Redesigning a minibinder against a sugar phosphate isomerase/epimerase

The target is a sugar phosphate isomerase/epimerase from the Terrabacteria group.

Target sequence: MGYDGVELAGLYGYTPEKIKEMLEGIGLIPISAHVPYEELKNDLKGTVEKYRIIGCRYLVIPYLVEEKRYGTEAFDQFLKDVPVIAEECNKFGITLLYHNHDFEFARTKDGSYVLDFIYGQFPEQVLKAEIDTCWVKYSGVEPTAYMKQYANRCPVVHLKDYNGADPFEFRALGQGVQDISSLLETSIEIGAEWIIVEQDEHSGHSAMEDMRLSREYLRSLNW

Starting binder sequence: SDEEFLRKLKEEPGNGRLAVHLAFFGQIERQVDFFLKQVKFSYGKIKTEEEFEKKLRKLLKYFNAGKDKEKKEELIKKVIEEWKKQQ

In silico complex, binder last:
């Protein structure tokens, strides 16, 4: 299909060494991994070591469970833990990112988006963005304008497409309501290094089929 | 095989900028273990099957699991059955 890398969503029952071996043998770059905050909290050094062995450039905290979101003591503890997690990552040239969903577009008591509050607690050397443009748009926020607020602080961008409706349903890129061409242009403008294509089965489509459709659509845009 | 899946993603030259989020890589048994662990990591100990299923379905929204309705329900049933074995 012509993808260059992968973002991991766990180890899939393999050792880090086996994951590395498979990816190297095929020529896929292990760019990043989504790693739950609780896993990093439970065993920071052991967890970072796994992804260092694989060769990930980025580790990504993908979300916070409802019980640990803004306004809780657990959220305050999360903010305290972020610099500690980042320090361990930075020892190995790994940069810590936070990936958004829809719920980070709730407001703080001062009227800011929770997502902006999270990033605003830290200098960019501690925490950078992995903006998911689909969740931004789903939240009623215009994604290109939002991305520009994080120029030079968003090395990885998630591209998904969706039906623009309730119930929510994913689509292959170009088959939904997202302006993919403008998102690609904005990703380059803000200095993103990697664009992550995330595809899921929907309405009888397999993930593999939607990955192929998305890659073909991106080629039609000269990507 | 898992390697065959990964080869299909690569098989042609890329542009050096595109990567794939591997949400559903591997065999279904590995997906079961993944979601079982994610519920445990995210919510801690859960006492009832009803509560476990509610939390699992909440996570599925964010992990892009199972878009085919029949495959999604099969995955959910298998995760719950594995959770019950550990109770």
């Amino acid at each position: 299909m012509g993808y260059d890398g992968v973002e991991l969503a766990g180890l899939y029952g393999y050792t880090p060494e086996k994951i590395k071996e498979m990816l190297e043998g095929i020529g896929l770059i292990p760019i990043s991994a989504h790693v739950p905050y609780e896993e990093l909290k439970n065993d920071l050094k052991g967890t970072v070591e796994k992804y260092r062995i694989i060769g990930c450039r980025y580790l990504v905290i993908p979300y916070l469970v409802e019980e640990k979101r803004y306004g809780t003591e657990a959220f305050d503890q999360f903010l305290k833990d972020v610099p500690v997690i980042a320090e361990e990552c930075n020892k190995f040239g790994i940069t810590l990112l936070y990936h958004n969903h829809d719920f980070e577009f709730a407001r703080t008591k001062d009227g800011s988006y929770v997502l902006d509050f999270i990033y605003g607690q830290f200098p960019e050397q501690v925490l950078k963005a992995e903006i998911d443009t689909c969740w931004v748009k789903y939240s009623g926020v215009e994604p290109t304008a939002y991305m520009k607020q994080y120029a030079n602080r968003c090395p990885v961008v998630h591209l998904k497409d969706y039906n623009g409706a309730d119930p929510f349903e994913f689509r292959a890129l170009g088959q939904g309501v997202q302006d993919i061409s403008s998102l690609l242009e904005t990703s380059i403008e803000i200095g993103a290094e990697w664009i992550i294509v995330e595809q899921d089965e929907h309405s009888g489509h397999s993930a593999m089929e939607d990955m192929r459709l998305s890659r073909e659509y991106l080629r039609s845009l000269n990507w | 095989s898992d390697e065959e899946f990964l080869r299909k993603l690569k098989e042609e030259p890329g542009n050096g900028r595109l990567a794939v989020h591997l949400a559903f890589f591997g065999q279904i048994e590995r997906q079961v273990d993944f979601f079982l662990k994610q519920v445990k990591f995210s919510y801690g100990k859960i006492k009832t099957e009803e509560e476990f299923e509610k939390k699992l379905r909440k996570l599925l929204k964010y992990f892009n699991a199972g878009k085919d309705k029949e495959k999604k329900e099969e995955l959910i049933k298998k995760v719950i059955e594995e959770w019950k074995k550990q109770q």

Every structure and every change in binding described here is a computed prediction rather than a measurement.

1. The starting binder is our first reference. Its Leu9, in helix 1, rests against target Tyr3 and Met211 and forms backbone hydrogen bonds with Gly2 and Tyr3. Is L9E an upgrade? No, it is predicted to be a large downgrade, and Leu9 stays. The variant has no reliable bound pose, probably because a charged carboxylate is costly to bury among these largely nonpolar side chains.

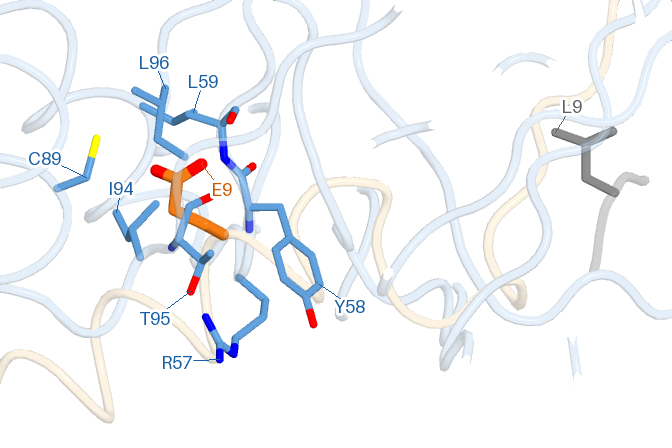
L9E overlaid on the reference's pose, with the old side chain gray, the new one orange, and target residues including Arg57, Tyr58 and Leu59 blue. Dashes in these pictures mark polar contacts in a single prediction; a bond that most other predictions lack is treated as absent in the text.

2. Binder Asn64, in a loop, touches target Phe170 and Asp200 and hydrogen-bonds to Glu198. Can you tell whether N64Q gains or loses affinity? Neither, by the prediction, so the reference stands. The longer glutamine reaches target Trp135 and Phe168 instead, while binder Phe41 meets target Glu39. The old and new contacts seem to be of similar worth.

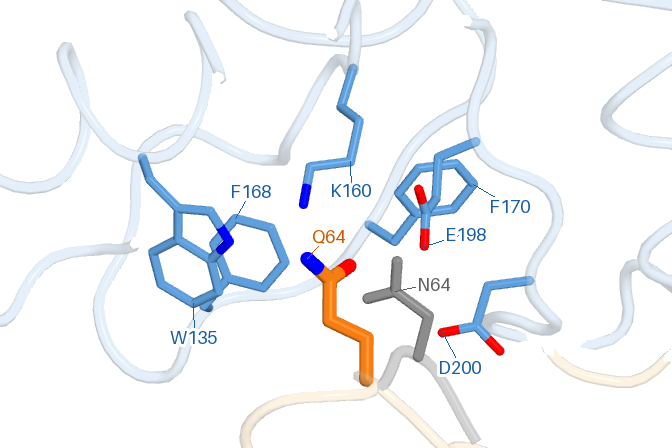
N64Q with target Trp135, Phe168, Phe170, Glu198 and Asp200.

3. Binder Lys10, in helix 1, forms a salt bridge with target Asp4 and lies along Ile26, Gly27 and Leu28. The binder's loop residue Ala65 and helix 4 residue Lys71 have no lasting contacts. How does affinity respond to K10L, A65Y and K71Y together? Predicted affinity falls sharply, and none is kept. The binder can no longer be placed with confidence. Losing the salt bridge or accommodating bulky tyrosines could be responsible, but the effects cannot be separated.

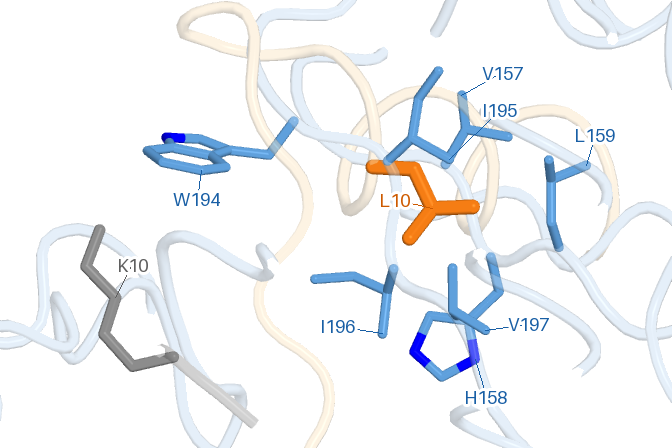
K10L overlaid on the reference's pose, with target Val157 to Leu159 and Trp194 to Val197.

4. Binder Lys61, in helix 3, leans on target Trp135. Should we keep or toss K61V? Toss it: predicted binding is far worse, and no dependable pose emerges. Valine may be too short to reach the tryptophan ring, and its branching next to the backbone suits a helix less well than lysine's straight chain.

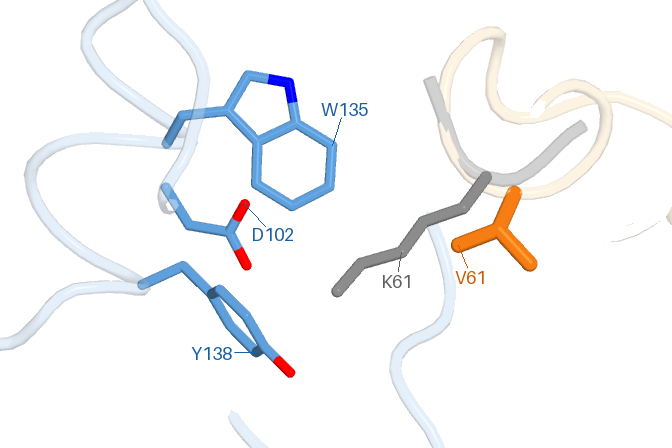
K61V overlaid on the reference's pose, with target Asp102, Trp135 and Tyr138.

5. Binder Ala65, in the loop after helix 3, has no regular partner on the target. Does A65L reduce affinity? No, it raises predicted affinity, and this variant becomes the reference. Leu65 finds no regular partner either. Elsewhere, binder Lys58 gains a salt bridge with target Glu67, and binder Tyr62 loses contact with target His101. These shifts do not clearly explain the gain, which may come from a change in loop shape.

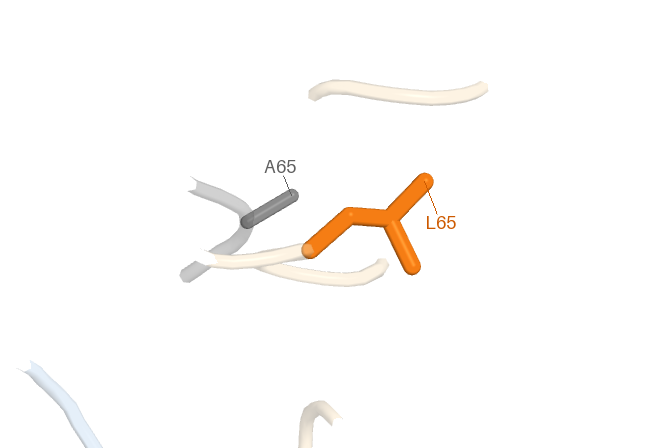
A65L, with no target residue near enough to be drawn.

6. Binder Leu6, in helix 1, nestles among target Leu23, Ile26 and Leu28. In the binder's loops, the Asn15 backbone hydrogen-bonds to target Asp4, and Phe24 grazes target Gln199 and Glu201. Is the combination of L6I, N15L and F24W an upgrade? No, it is a steep predicted downgrade and is discarded. With no trustworthy pose, the cause is uncertain: isoleucine may fit the hydrophobic patch less well, or either loop may be distorted by its new residue.

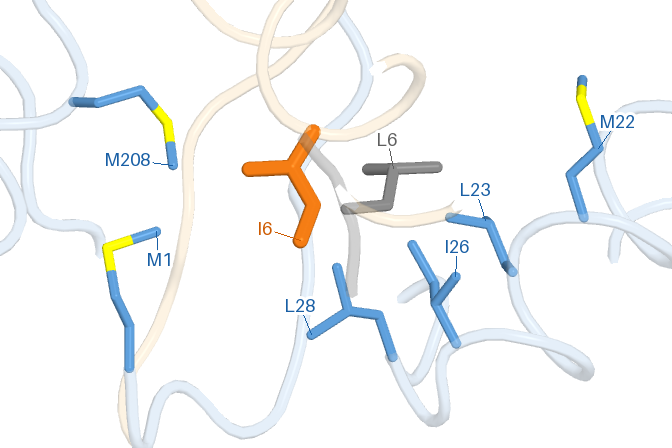
L6I with target Met22, Leu23, Ile26, Leu28 and Met208.

7. His21, on the binder's strand, hydrogen-bonds to target Glu7, touches His34, His158 and Glu198, and pairs with the Val197 backbone. Binder Arg30, in helix 2, lies against target Tyr14 and hydrogen-bonds to it. Would you expect H21R with R30V to gain or lose affinity? It loses a great deal of predicted affinity, leaving the reference in place. No convincing complex forms in the model. Arginine may be too long for the histidine's enclosed site despite the nearby acids, and valine cannot supply a side-chain hydrogen bond; either could matter.

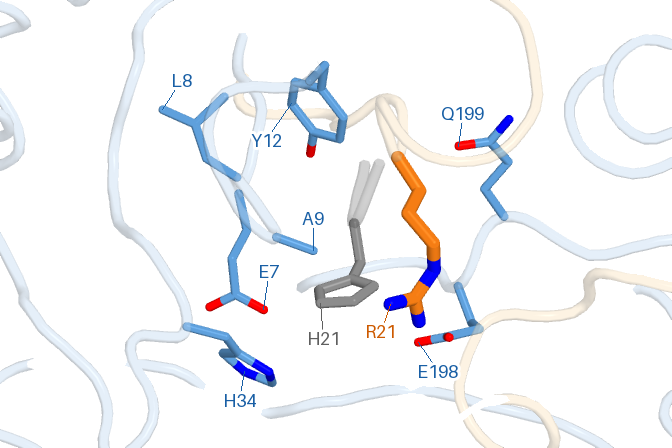
H21R overlaid on the reference's pose, with target Glu7, Tyr12, His34 and Glu198.

8. Leu18, on the binder's strand, sits among target Tyr3, Ile195, Arg215, Leu218 and Trp223 and pairs with the backbone of Asp4 and Gly5. Binder Phe41, in helix 2, touches target Asn42, and binder Asn64 hydrogen-bonds to target Glu198 and the Gln199 backbone. L18I, F41L and N64P: keep or toss? Keep them: predicted binding improves, giving a new reference. Ile18 occupies much the same pocket, Leu41 adds contact with target Glu38, and Pro64 rests against target Glu198 and Asp200. Binder Leu22 and Arg30 gain contacts with target Tyr12 and Gly13, respectively, although binder Lys10 loses its salt bridge. Proline may steady the loop, but no single substitution can take the credit.

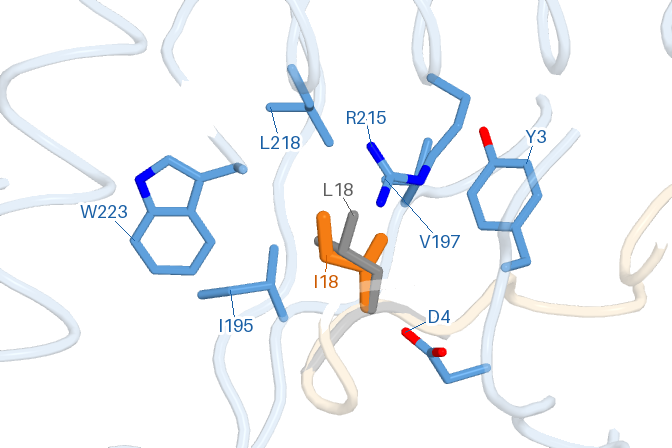
L18I with target Tyr3, Asp4, Ile195, Arg215, Leu218 and Trp223.

9. Binder Ser42, in helix 2, only brushes target Glu38, Val65 and Lys68. Does S42F reduce affinity? Yes, predicted affinity drops, and the reference is unchanged. The new ring does settle against target Pro36, Glu38, Tyr63 and Val65. However, binder Leu22 no longer packs against target Tyr12, and binder Arg30 loses its contact with target Gly13 and hydrogen bond to Tyr14. In this background, the local gain may come at the expense of fit elsewhere.

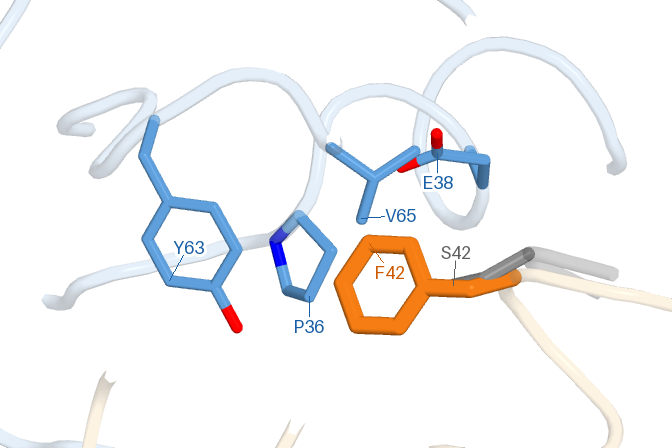
S42F with target Pro36, Glu38, Tyr63 and Val65.

10. The binder's loop residue Phe25 lies against target Tyr12, Tyr14 and Met22. Its Pro64 touches target Glu198 and Asp200, while its Lys72, in helix 4, has no consistent contact. What do F25R, P64N and K72E do to affinity? Predicted affinity falls, so all are left behind. Arg25 merely skims target Gln199, Asn64 touches target Phe170 and Glu198, and Glu72 finds no partner. Vacating the aromatic patch is a plausible cost, even though binder Phe24 now meets target Tyr12, but the other substitutions may contribute.

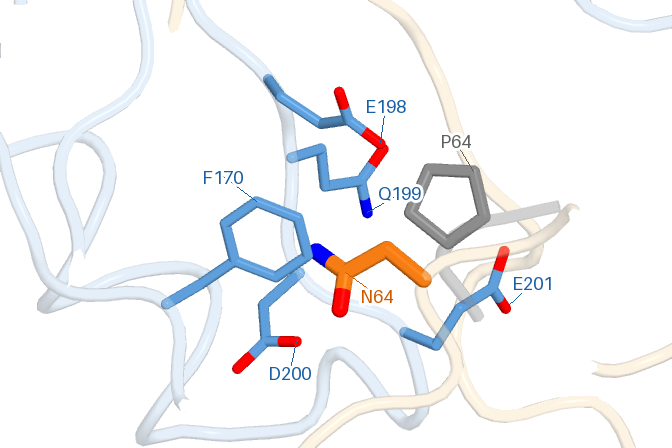
P64N with target Phe170 and Glu198 to Glu201.

11. Binder Lys58, in helix 3, forms salt bridges with target Glu66 and Glu67. Is K58T an upgrade? No, the prediction makes it more of a sidegrade, and Lys58 stays. Threonine makes no lasting contact, while binder Tyr62 regains target His101. The salt bridges apparently add little net benefit, as is common when water competes for surface charges.

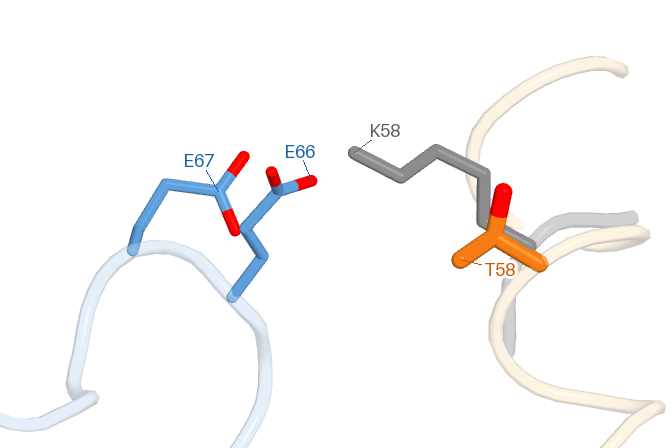
K58T with target Glu66 and Glu67.

12. The binder's loop residue Gly16 hydrogen-bonds through its backbone to target Asp4. Binder Tyr62, in helix 3, touches target Tyr63 and Phe103 and hydrogen-bonds to Arg69, while binder Pro64 meets target Glu198 and Asp200. Can you say whether G16A, Y62R and P64I together gain or lose affinity? The predicted loss is large, and the variant is dropped. Ala16 keeps the backbone bond, Arg62 touches target His101 and Phe103 and forms a salt bridge with Asp102, and Ile64 reaches target Trp135, Phe168 and Phe170. These contacts look reasonable and do not explain so large a loss. Glycine's flexibility, tyrosine's ring or proline's rigidity may be missed.

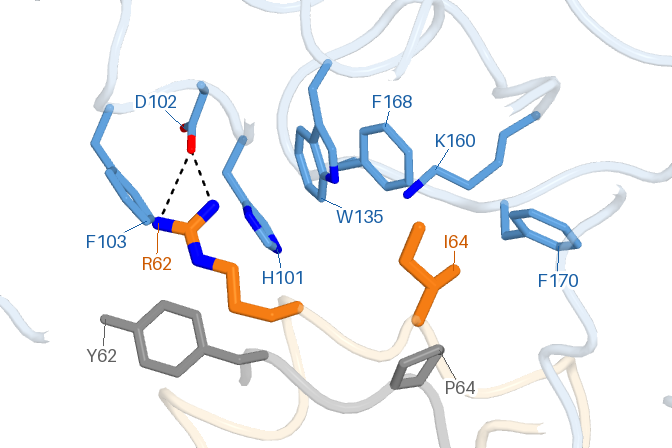
Y62R and P64I with target His101, Asp102, Phe103, Trp135, Phe168 and Phe170.

13. Binder Phe34, in helix 2, makes only glancing contact with target Ala9, Gly10 and Glu39. Is F34V one to keep or toss? Toss it, because predicted binding worsens. Val34 has no steady partner, and binder Arg30, Gln38 and Phe63 lose their contacts with target Gly13, Glu39 and Tyr63, respectively. The large ring may help position its neighbours even while doing little directly.

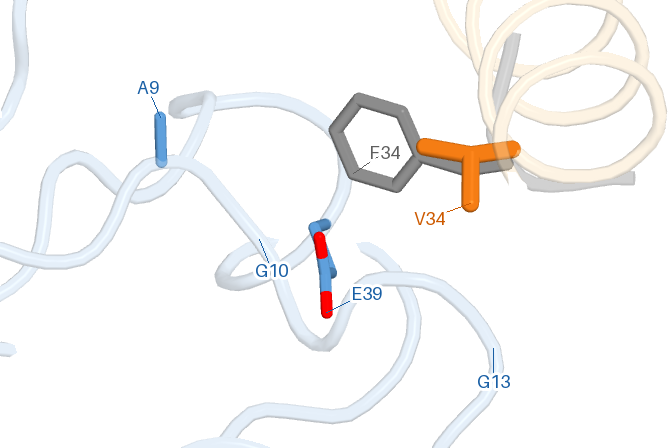
F34V with target Ala9, Gly10, Gly13 and Glu39.

14. Binder Phe63, just after helix 3, rests against the target's Tyr63. Does F63E reduce affinity? Yes, it is predicted to, so phenylalanine stays. The glutamate hardly reaches that tyrosine, binder Leu59 loses it too, and binder Tyr43 parts from target Val65. A charge here probably loosens a small hydrophobic cluster.

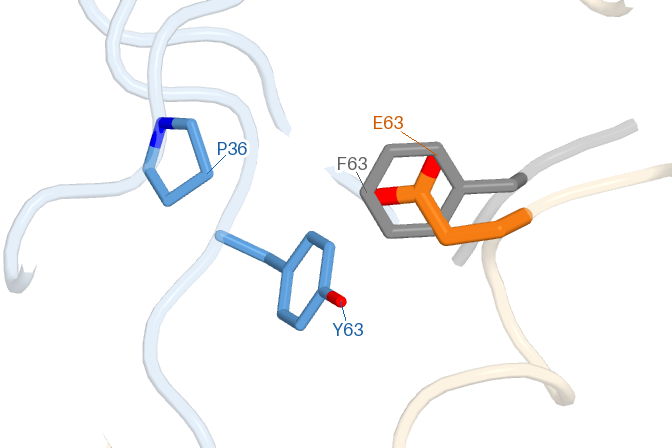
F63E with target Pro36 and Tyr63.

15. Binder Ser42 still sits at the edge of contact with target Glu38, Val65 and Lys68, and binder Leu65 has no lasting partner. How does affinity change with S42F and L65T together? Predicted affinity rises, and this variant becomes the reference. Phe42 meets target Pro36, Glu38, Tyr63 and Val65 as before, and the Thr65 backbone hydrogen-bonds to that of target Asp200. Only L65T distinguishes this from variant 9, so it makes the difference when Phe42 is present. Threonine may favor a loop shape that allows the backbone pairing. Whether Phe42 itself helps is unknown, since Thr65 is not tried without it.

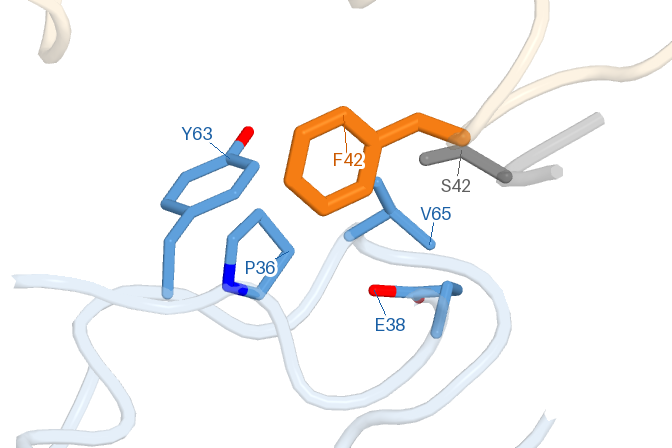
S42F with target Pro36, Glu38, Tyr63 and Val65.

Variant 15 is the best design overall, carrying L18I, F41L, S42F, N64P and A65T relative to the start. It is predicted to bind far better than the starting binder, and its interface is modelled with confidence.

Final binder sequence: SDEEFLRKLKEEPGNGRIAVHLAFFGQIERQVDFFLKQVKLFYGKIKTEEEFEKKLRKLLKYFPTGKDKEKKEELIKKVIEEWKKQQ

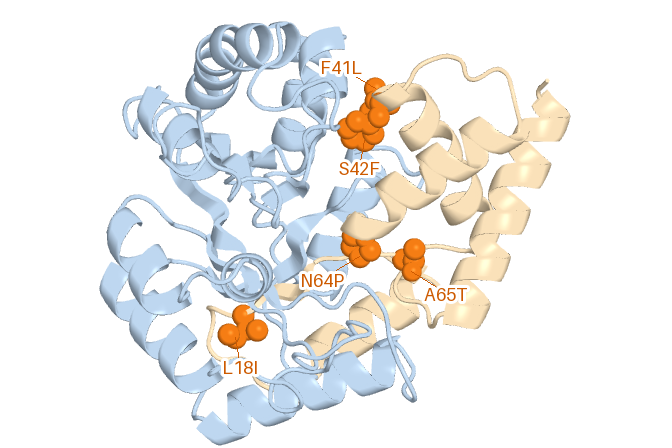
The whole final complex, with the target pale blue, the binder pale orange, and side chains that differ from the start as orange spheres.

What does this target want from a binder? The predictions favor a strand at binder positions 18 to 21 that pairs with the target backbone from Asp4 to Glu7 and at Ile195 and Val197, with a branched hydrophobic residue at 18 and histidine retained at 21. In helix 1, they favor retaining Leu9 against target Tyr3 and Met211, and Leu6 against target Leu23, Ile26 and Leu28. Binder Phe25 and Arg30 cover target Tyr12 and Tyr14, while aromatic residues at binder positions 34, 62 and 63 appear to support the rest of the interface. Of these, only positions 9, 34 and 63 are tested singly.

In the loop after helix 3, the predictions favor Pro64 and Thr65 beside target Asp200, and a ring at binder position 42 fares well only alongside Thr65. They argue against negative charge at binder positions 9 and 63, and against shortening Phe34 or Lys61 to valine. The salt bridges of binder Lys58 appear dispensable, so hydrophobic fit and backbone pairing look like the features most worth protecting.